Student: An arginine stands out on a loop of this site, near helices bearing histidines and threonines. It belongs to a MarR family transcriptional regulator from Aminomonas paucivorans, and the binder is a 76-residue minibinder.

Target: MSPSKVVAQISRIHEGAHRLILRELEVRGVEGVVPSHGDILHHLFVEDRLPMTELAGRIGRTKATVTTLVDKLESRGFVARERDGGDGRVCRVRLTERGQALRPAFEEVSEALNRRLLDGFREEEVRALEGMLDRLRANLREE

Starting binder: SVREKILSQGKKIEEAIKAGDVALASALQRSFFDDFISIDSEDLKKLIIDFLKSLKKNYPEDQLSYAMDMLKILLN

Predicted complex (target, then binder):
């Protein structure tokens, strides 16, 4: 089998998706948010009030990076920190009302990305592709 | 020093871009972002911003996703 181009192709697709997300956010007037912020917001749309350390783990970034990204989102009023239980040991990040209001725009951006990315694919082909990508992720888990 | 690390890692990013190694260039940019985004020294922050602007000037932005995120965050 020839040397595989899979990793390089994944990287180029990621770069392309990143650019499209940024462009779609700009078209919709979502200012002050870059795709790296979108990763945080996405996970909070799925499960709000996540601990900072859990957010870092889910997006695969360092806690320092996530802290800086959360700081920027907080300064723009999209998220707020909570110290639950008066203990203060767990810092959770929640969506504000302004942050919740971003959900429809992010759903539209996700739909636009998927429509562009999967143009010309049949539903069966998409399911097969997702299964193969899941297998790749499983192969990289736990070393 | 931190300054030396910034310069050394920046050089590795440029070498990977010039070599056409898209996966490595992306990984190195992400590592650079994660290592230095929280720097609080104004002199070092300026060094980082100047480097990121140089990348934007010299290479197509469609190869620079993490670097451009970092630049936008640091400028705002």
């Amino acid at each position: 089998m020839s040397p595989s181009k899979v990793v390089a192709q994944i990287s180029r697709i990621h770069e392309g998706a990143h650019r499209l997300i940024l462009r779609e956010l700009e078209v919709r007037g979502v200012e002050g948010v870059v795709p790296s912020h979108g990763d945080i917001l996405h996970h909070l749309f799925v499960e709000d009030r996540l601990p900072m350390t859990e957010l870092a783990g889910r997006i695969g970034r360092t806690k320092a990076t996530v802290t800086t990204l959360v700081d920027k989102l907080e300064s723009r009023g999209f998220v707020a920190r909570e110290r639950d239980g008066g203990d203060g040991r767990v810092c959770r990040v929640r969506l504000t009302e302004r942050g919740q209001a971003l959900r429809p725009a992010f759903e539209e951006v996700s739909e636009a990305l998927n429509r562009r990315l999967l143009d010309g694919f049949r539903e069966e082909e998409v399911r097969a592709l997702e299964g193969m990508l899941d297998r790749l992720r499983a192969n990289l888990r736990e070393e | 020093s931190v300054r030396e690390k910034i310069l050394s890692q920046g050089k590795k990013i440029e070498e990977a871009i010039k070599a056409g190694d898209v996966a490595l260039a992306s990984a190195l940019q992400r590592s650079f972002f994660d290592d230095f985004i929280s720097i609080d020294s104004e002199d070092l922050k300026k060094l980082i911003i100047d480097f990121l602007k140089s990348l934007k000037k010299n290479y197509p932005e469609d190869q620079l996703s993490y670097a451009m995120d970092m630049l936008k965050i640091l400028l705002n």

Tutor: That arginine is the target's R61. Every structure here is predicted, and each verdict on binding is computed from the modelled interface rather than measured.

Student: V22P, Q63M and D69N together: good idea or bad idea?

Tutor: Bad idea; predicted binding drops sharply, and no reliable pose emerges. In the baseline, binder V22 rests against target S11 and R12, Q63 grazes E15, and D69 hydrogen-bonds to H18 and S36. Proline may disrupt helix 2, and asparagine removes a charge, but neither can be singled out.

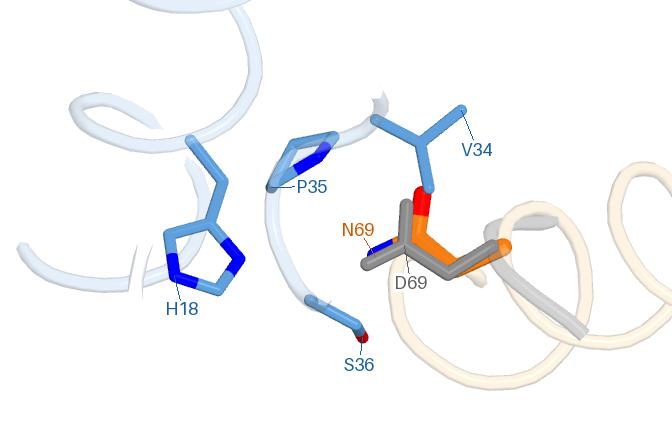
D69N near target H18, V34 and S36, with the old side chain gray, the new one orange and target residues blue. These views use one predicted model apiece and draw its polar contacts as dashes; the discussion ignores those that don't recur across predictions.

Student: Does the binder bind better with L75E?

Tutor: No, about the same in the prediction. Neither leucine nor glutamate at this loop position keeps a steady contact with the target.

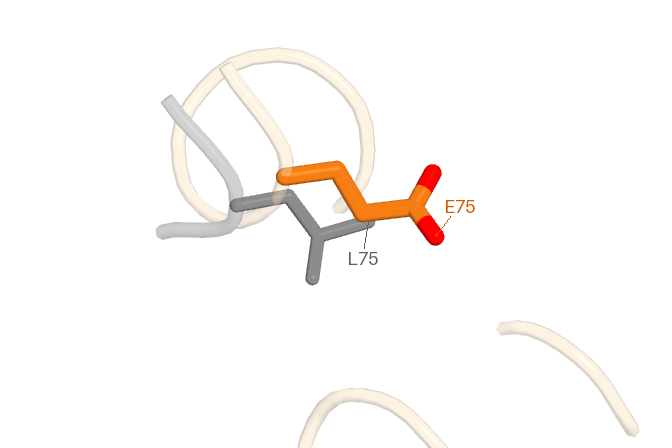
L75E, with no target residue close enough to draw.

Student: Do S38A and Y66R make it stickier?

Tutor: No, less sticky, as modelled. Binder position 38 skims target A64 and T68 either way. On helix 4, Y66 hydrogen-bonds to target H14 and lies against R61; arginine bonds to H14 and H18 but leaves R61. Added positive charge near R61 may be unwelcome, though the replacements aren't separated.

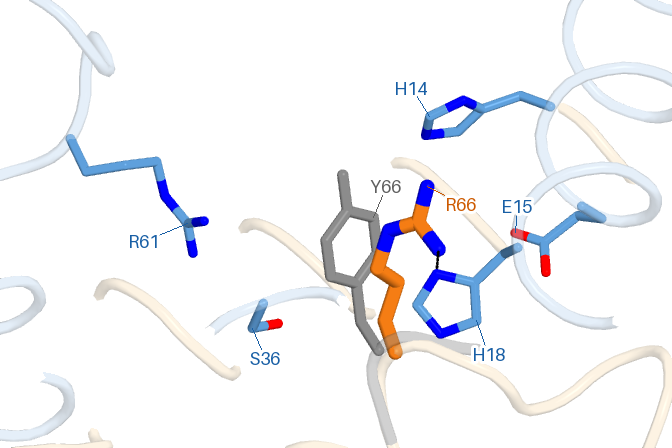
Y66R near target H14, H18 and R61.

Student: I73T: keep or toss?

Tutor: Toss; predicted binding worsens. On helix 4, I73 touches target V34 and K72. The smaller, more polar threonine loses V34, and binder S65 and D69 lose their hydrogen bonds to H18, which suggests a loosened helix.

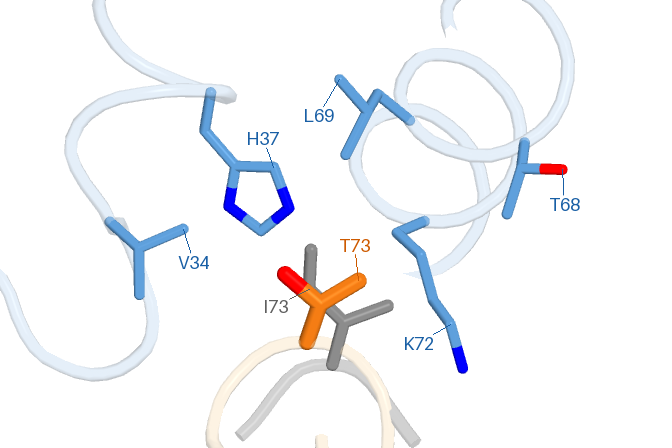
I73T near target V34, H37 and K72.

Student: What's the likely effect of R30L?

Tutor: Likely no real change. R30, on helix 2, hydrogen-bonds to the backbone of target G60 but puts its positive charge beside R61. Leucine stays against R61 with neither the bond nor the repulsion, so the two may cancel.

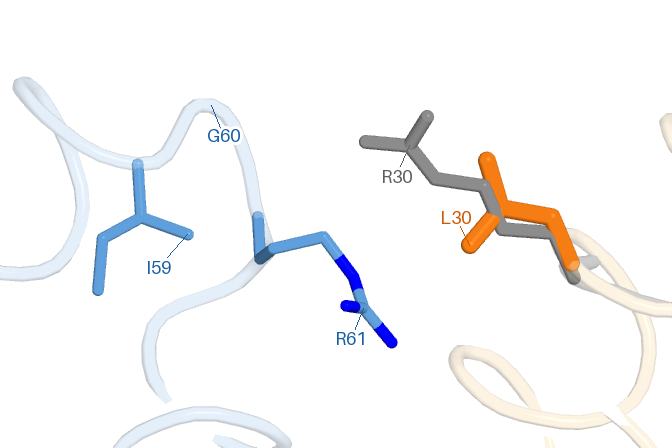
R30L near target G60 and R61.

Student: How does D62E compare with the baseline?

Tutor: It probably matches it. The longer acid in this binder loop still touches target R19, and losing the backbone hydrogen bond there seems to cost little.

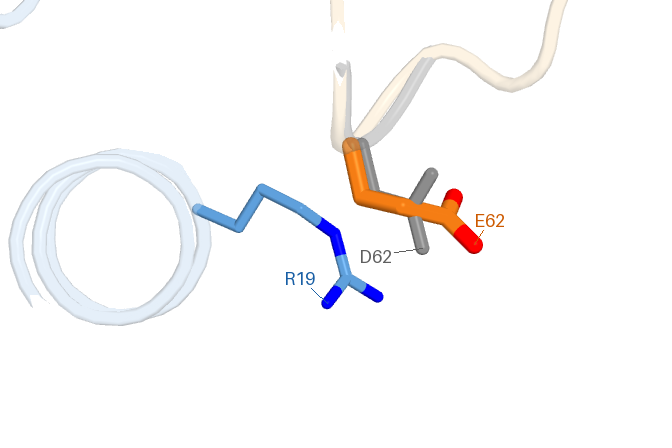
D62E near target R19.

Student: R30F, I73T and L75E together: good idea or bad?

Tutor: Good idea; predicted affinity rises, and this becomes the baseline. F30 lies against target R61, plausibly offering an aromatic face in place of a like charge. T73 gives up V34 but now hydrogen-bonds to H37, while E75 stays clear of the target. Since I73T alone hurts and L75E alone is neutral, F30 is a tempting explanation, but no variant isolates it.

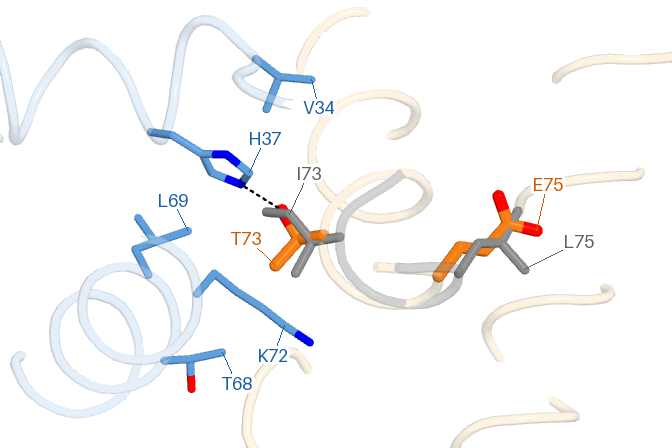
I73T and L75E, with target V34, H37 and K72.

Student: Does it bind better with I37T?

Tutor: No, far worse by prediction, with no trustworthy pose. I37 sits in a binder loop against target T65 and T68. In this background, its nonpolar bulk may be needed to seat the loop.

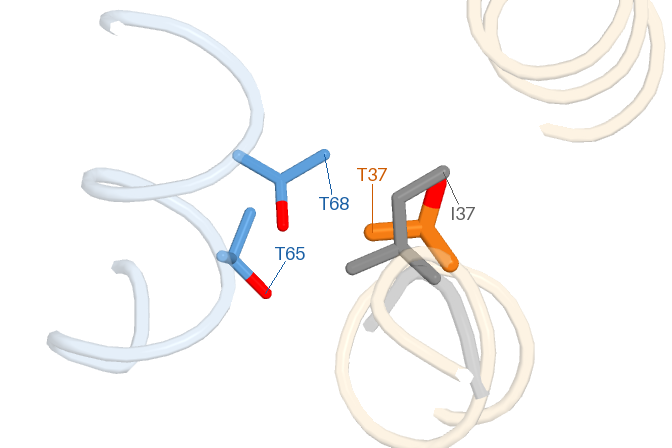
I37T in an overlay with target T65 and T68.

Student: Do G10A and I37T together make it stickier?

Tutor: No, it is predicted to be less sticky. The binder adopts a different pose, where T37 leaves target T65 and T68 and only brushes V34. Position 10, on helix 1, has no lasting target contact before or after, so its role is unclear.

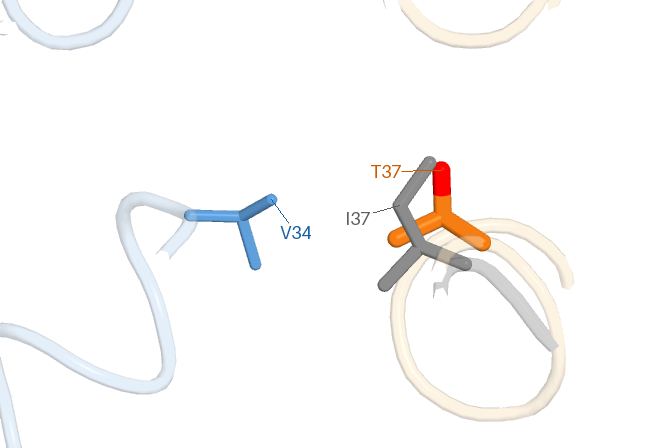
I37T in an overlay with target V34.

Student: K72M in the binder: keep or toss?

Tutor: Either; predicted binding is unaffected, so the baseline stays. Lysine and methionine on helix 4 both lean on target V34, which presumably needs only their nonpolar stretch.

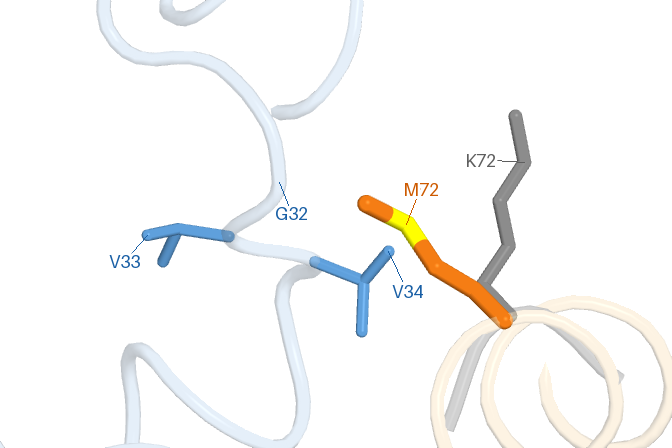
Binder K72M near target G32 and V34.

Student: What's the likely effect of I37T with K72M?

Tutor: Likely a gain, and both are carried forward. T37 stays against target T65, adds A64, and hydrogen-bonds to T68. M72 reaches G32 as well as V34, and binder T73 shifts from target K72 to T68 and L69. Neither replacement helps alone, so I infer that methionine favors a seating in which threonine's hydroxyl finds a partner.

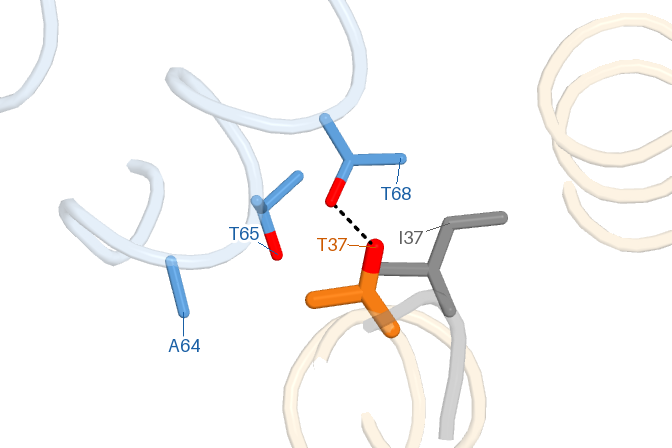
I37T near target A64, T65 and T68.

Student: How does Y66T compare with that baseline?

Tutor: It probably underperforms it by a wide margin. Y66 lies against target H14 and hydrogen-bonds to it, whereas the short threonine hardly reaches. Binder T37 also loses its side-chain bond to T68, and new bonds from binder N76 apparently don't compensate.

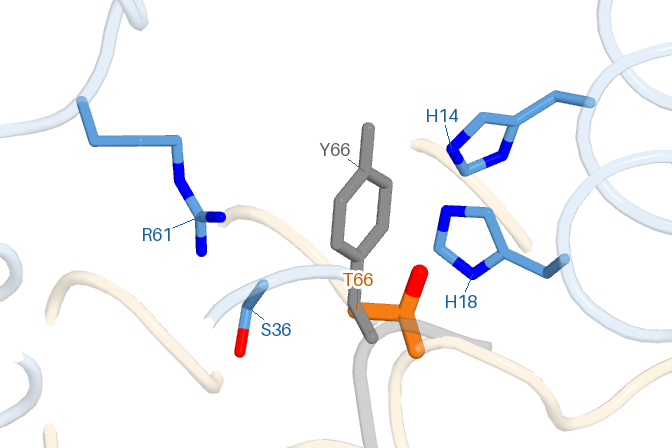
Y66T near target H14, H18 and R61.

Student: E61D in the binder: good idea or bad?

Tutor: Good idea; computed affinity rises, so it joins the baseline. Both acids only graze target E15, but binder S65 gains a hydrogen bond to H14. The shorter side chain may help this loop position helix 4.

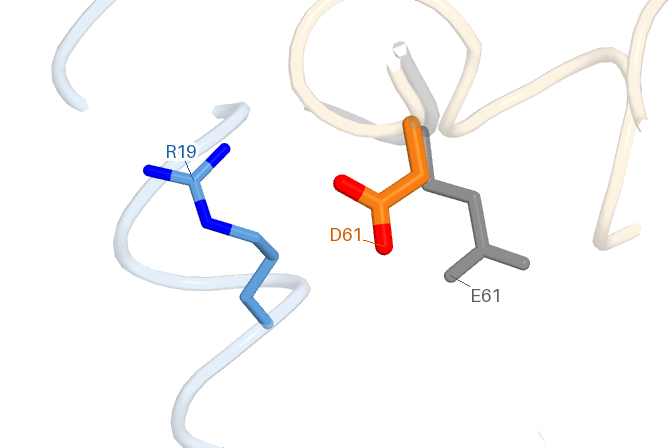
Binder E61D near target R19.

Student: Does it bind better with L74I?

Tutor: Yes, better in the model, and it is kept too. Either side chain on helix 4 just skims target T68, so the contacts don't explain the gain.

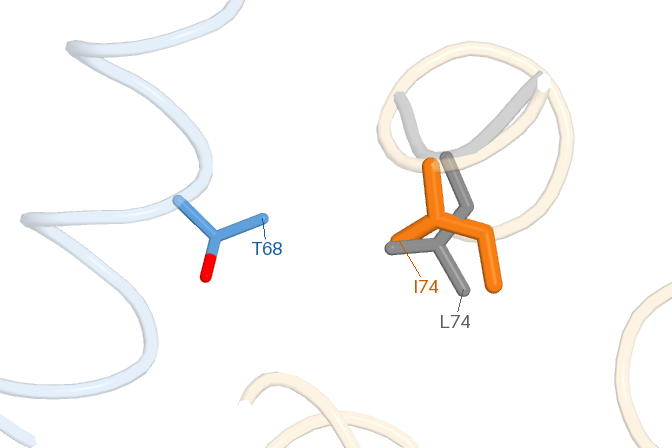
L74I near target T68.

Student: Does S38W make it stickier?

Tutor: No, much less sticky, as predicted. The binder's loop serine lightly touches target A64. Tryptophan ends up against E31, G32 and V33 in a different pose, suggesting that the original arrangement has no room for it.

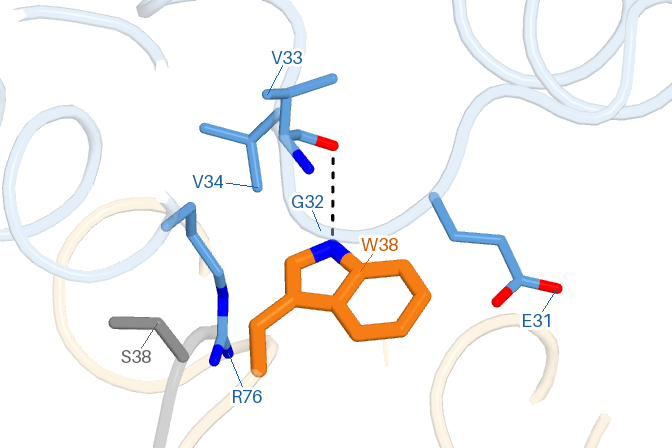
S38W in an overlay with target E31, G32 and V33.

Student: S65H: keep or toss?

Tutor: Toss; predicted binding worsens greatly. On helix 4, S65 hydrogen-bonds to target H14 and E15, and through its backbone to E15 and H18. Histidine keeps only a side-chain bond to E15, and binder D69 no longer nestles against H18. The ring is probably too big for this close approach.

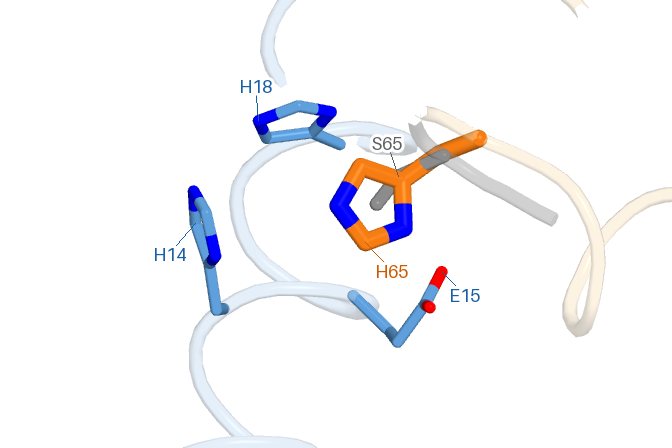
S65H near target H14, E15 and H18.

Student: What's the likely effect of A23E?

Tutor: Likely a large loss, with no dependable pose. A23, on helix 2, makes glancing contact with target V7 and S11. A long, charged side chain may fit poorly in that gap.

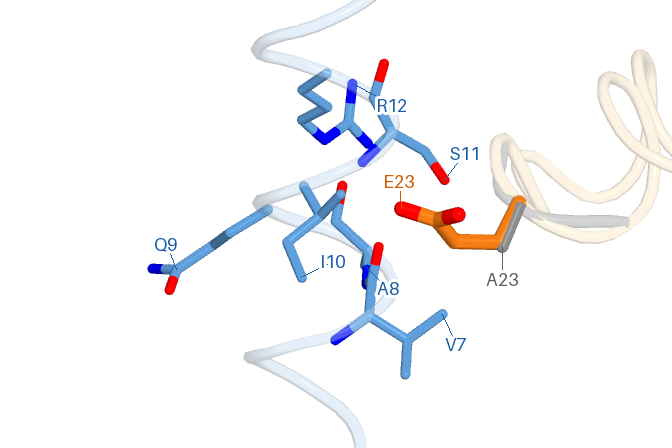
A23E in an overlay with target V7 and S11.

Student: How does D34Q with M72Q compare with the baseline?

Tutor: It probably falls far short. On helix 2, D34 forms a salt bridge with target R61; glutamine keeps the T62 contact and the hydrogen bond to T65 but cannot pair charges. Binder Q72 keeps V34 and loses G32, a contact that accompanies T37 in the baseline. Either replacement could be responsible.

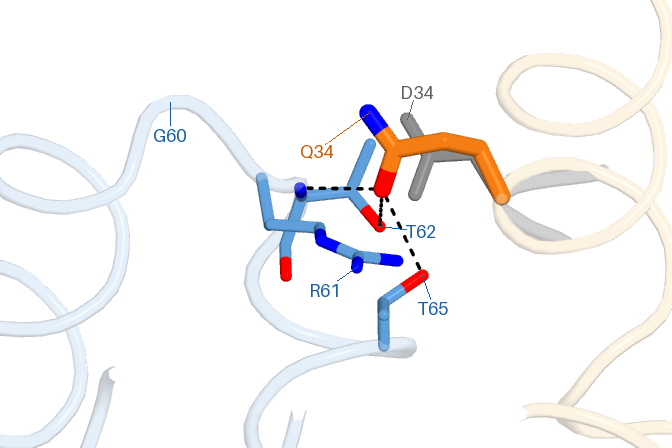
D34Q near target R61, T62 and T65.

Student: Which design comes out best overall?

Tutor: The one carrying R30F, I37T, E61D, K72M, I73T, L74I and L75E. It has a confidently modelled interface and is predicted to bind far better than the start.

Final binder: SVREKILSQGKKIEEAIKAGDVALASALQFSFFDDFTSIDSEDLKKLIIDFLKSLKKNYPDDQLSYAMDMLMTIEN

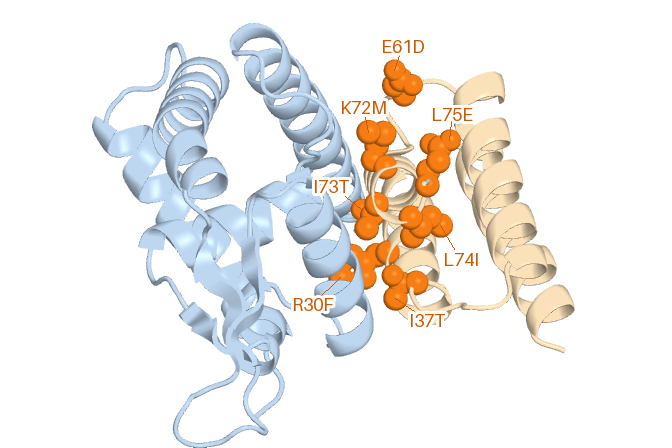
The whole final complex, with the target pale blue, the binder pale orange and side chains that differ from the start as orange spheres.

Student: So what does this target want from a binder?

Tutor: Around target R61, the predictions favor an acid at binder 34 and an aromatic ring at 30, though neither is tested alone. At target H14, E15 and H18, they favor a small hydrogen-bonding serine at 65 and a large tyrosine at 66, with D69 linking H18 and S36.

Nonpolar side chains supply much of the rest: binder V22 against target S11 and R12, F33 against T65 and L69, and M72 against G32 and V34. Threonines at binder 37 and 73 bond to target T68 and H37, but are favored only in combination: T37 with M72, and T73 alongside F30 and E75. At the edge, aspartate at binder 61 and isoleucine at 74 help despite little direct contact.

The predictions argue against bulk at binder 38 or 65, glutamate at 23, a short side chain at 66, and either of those threonines introduced alone.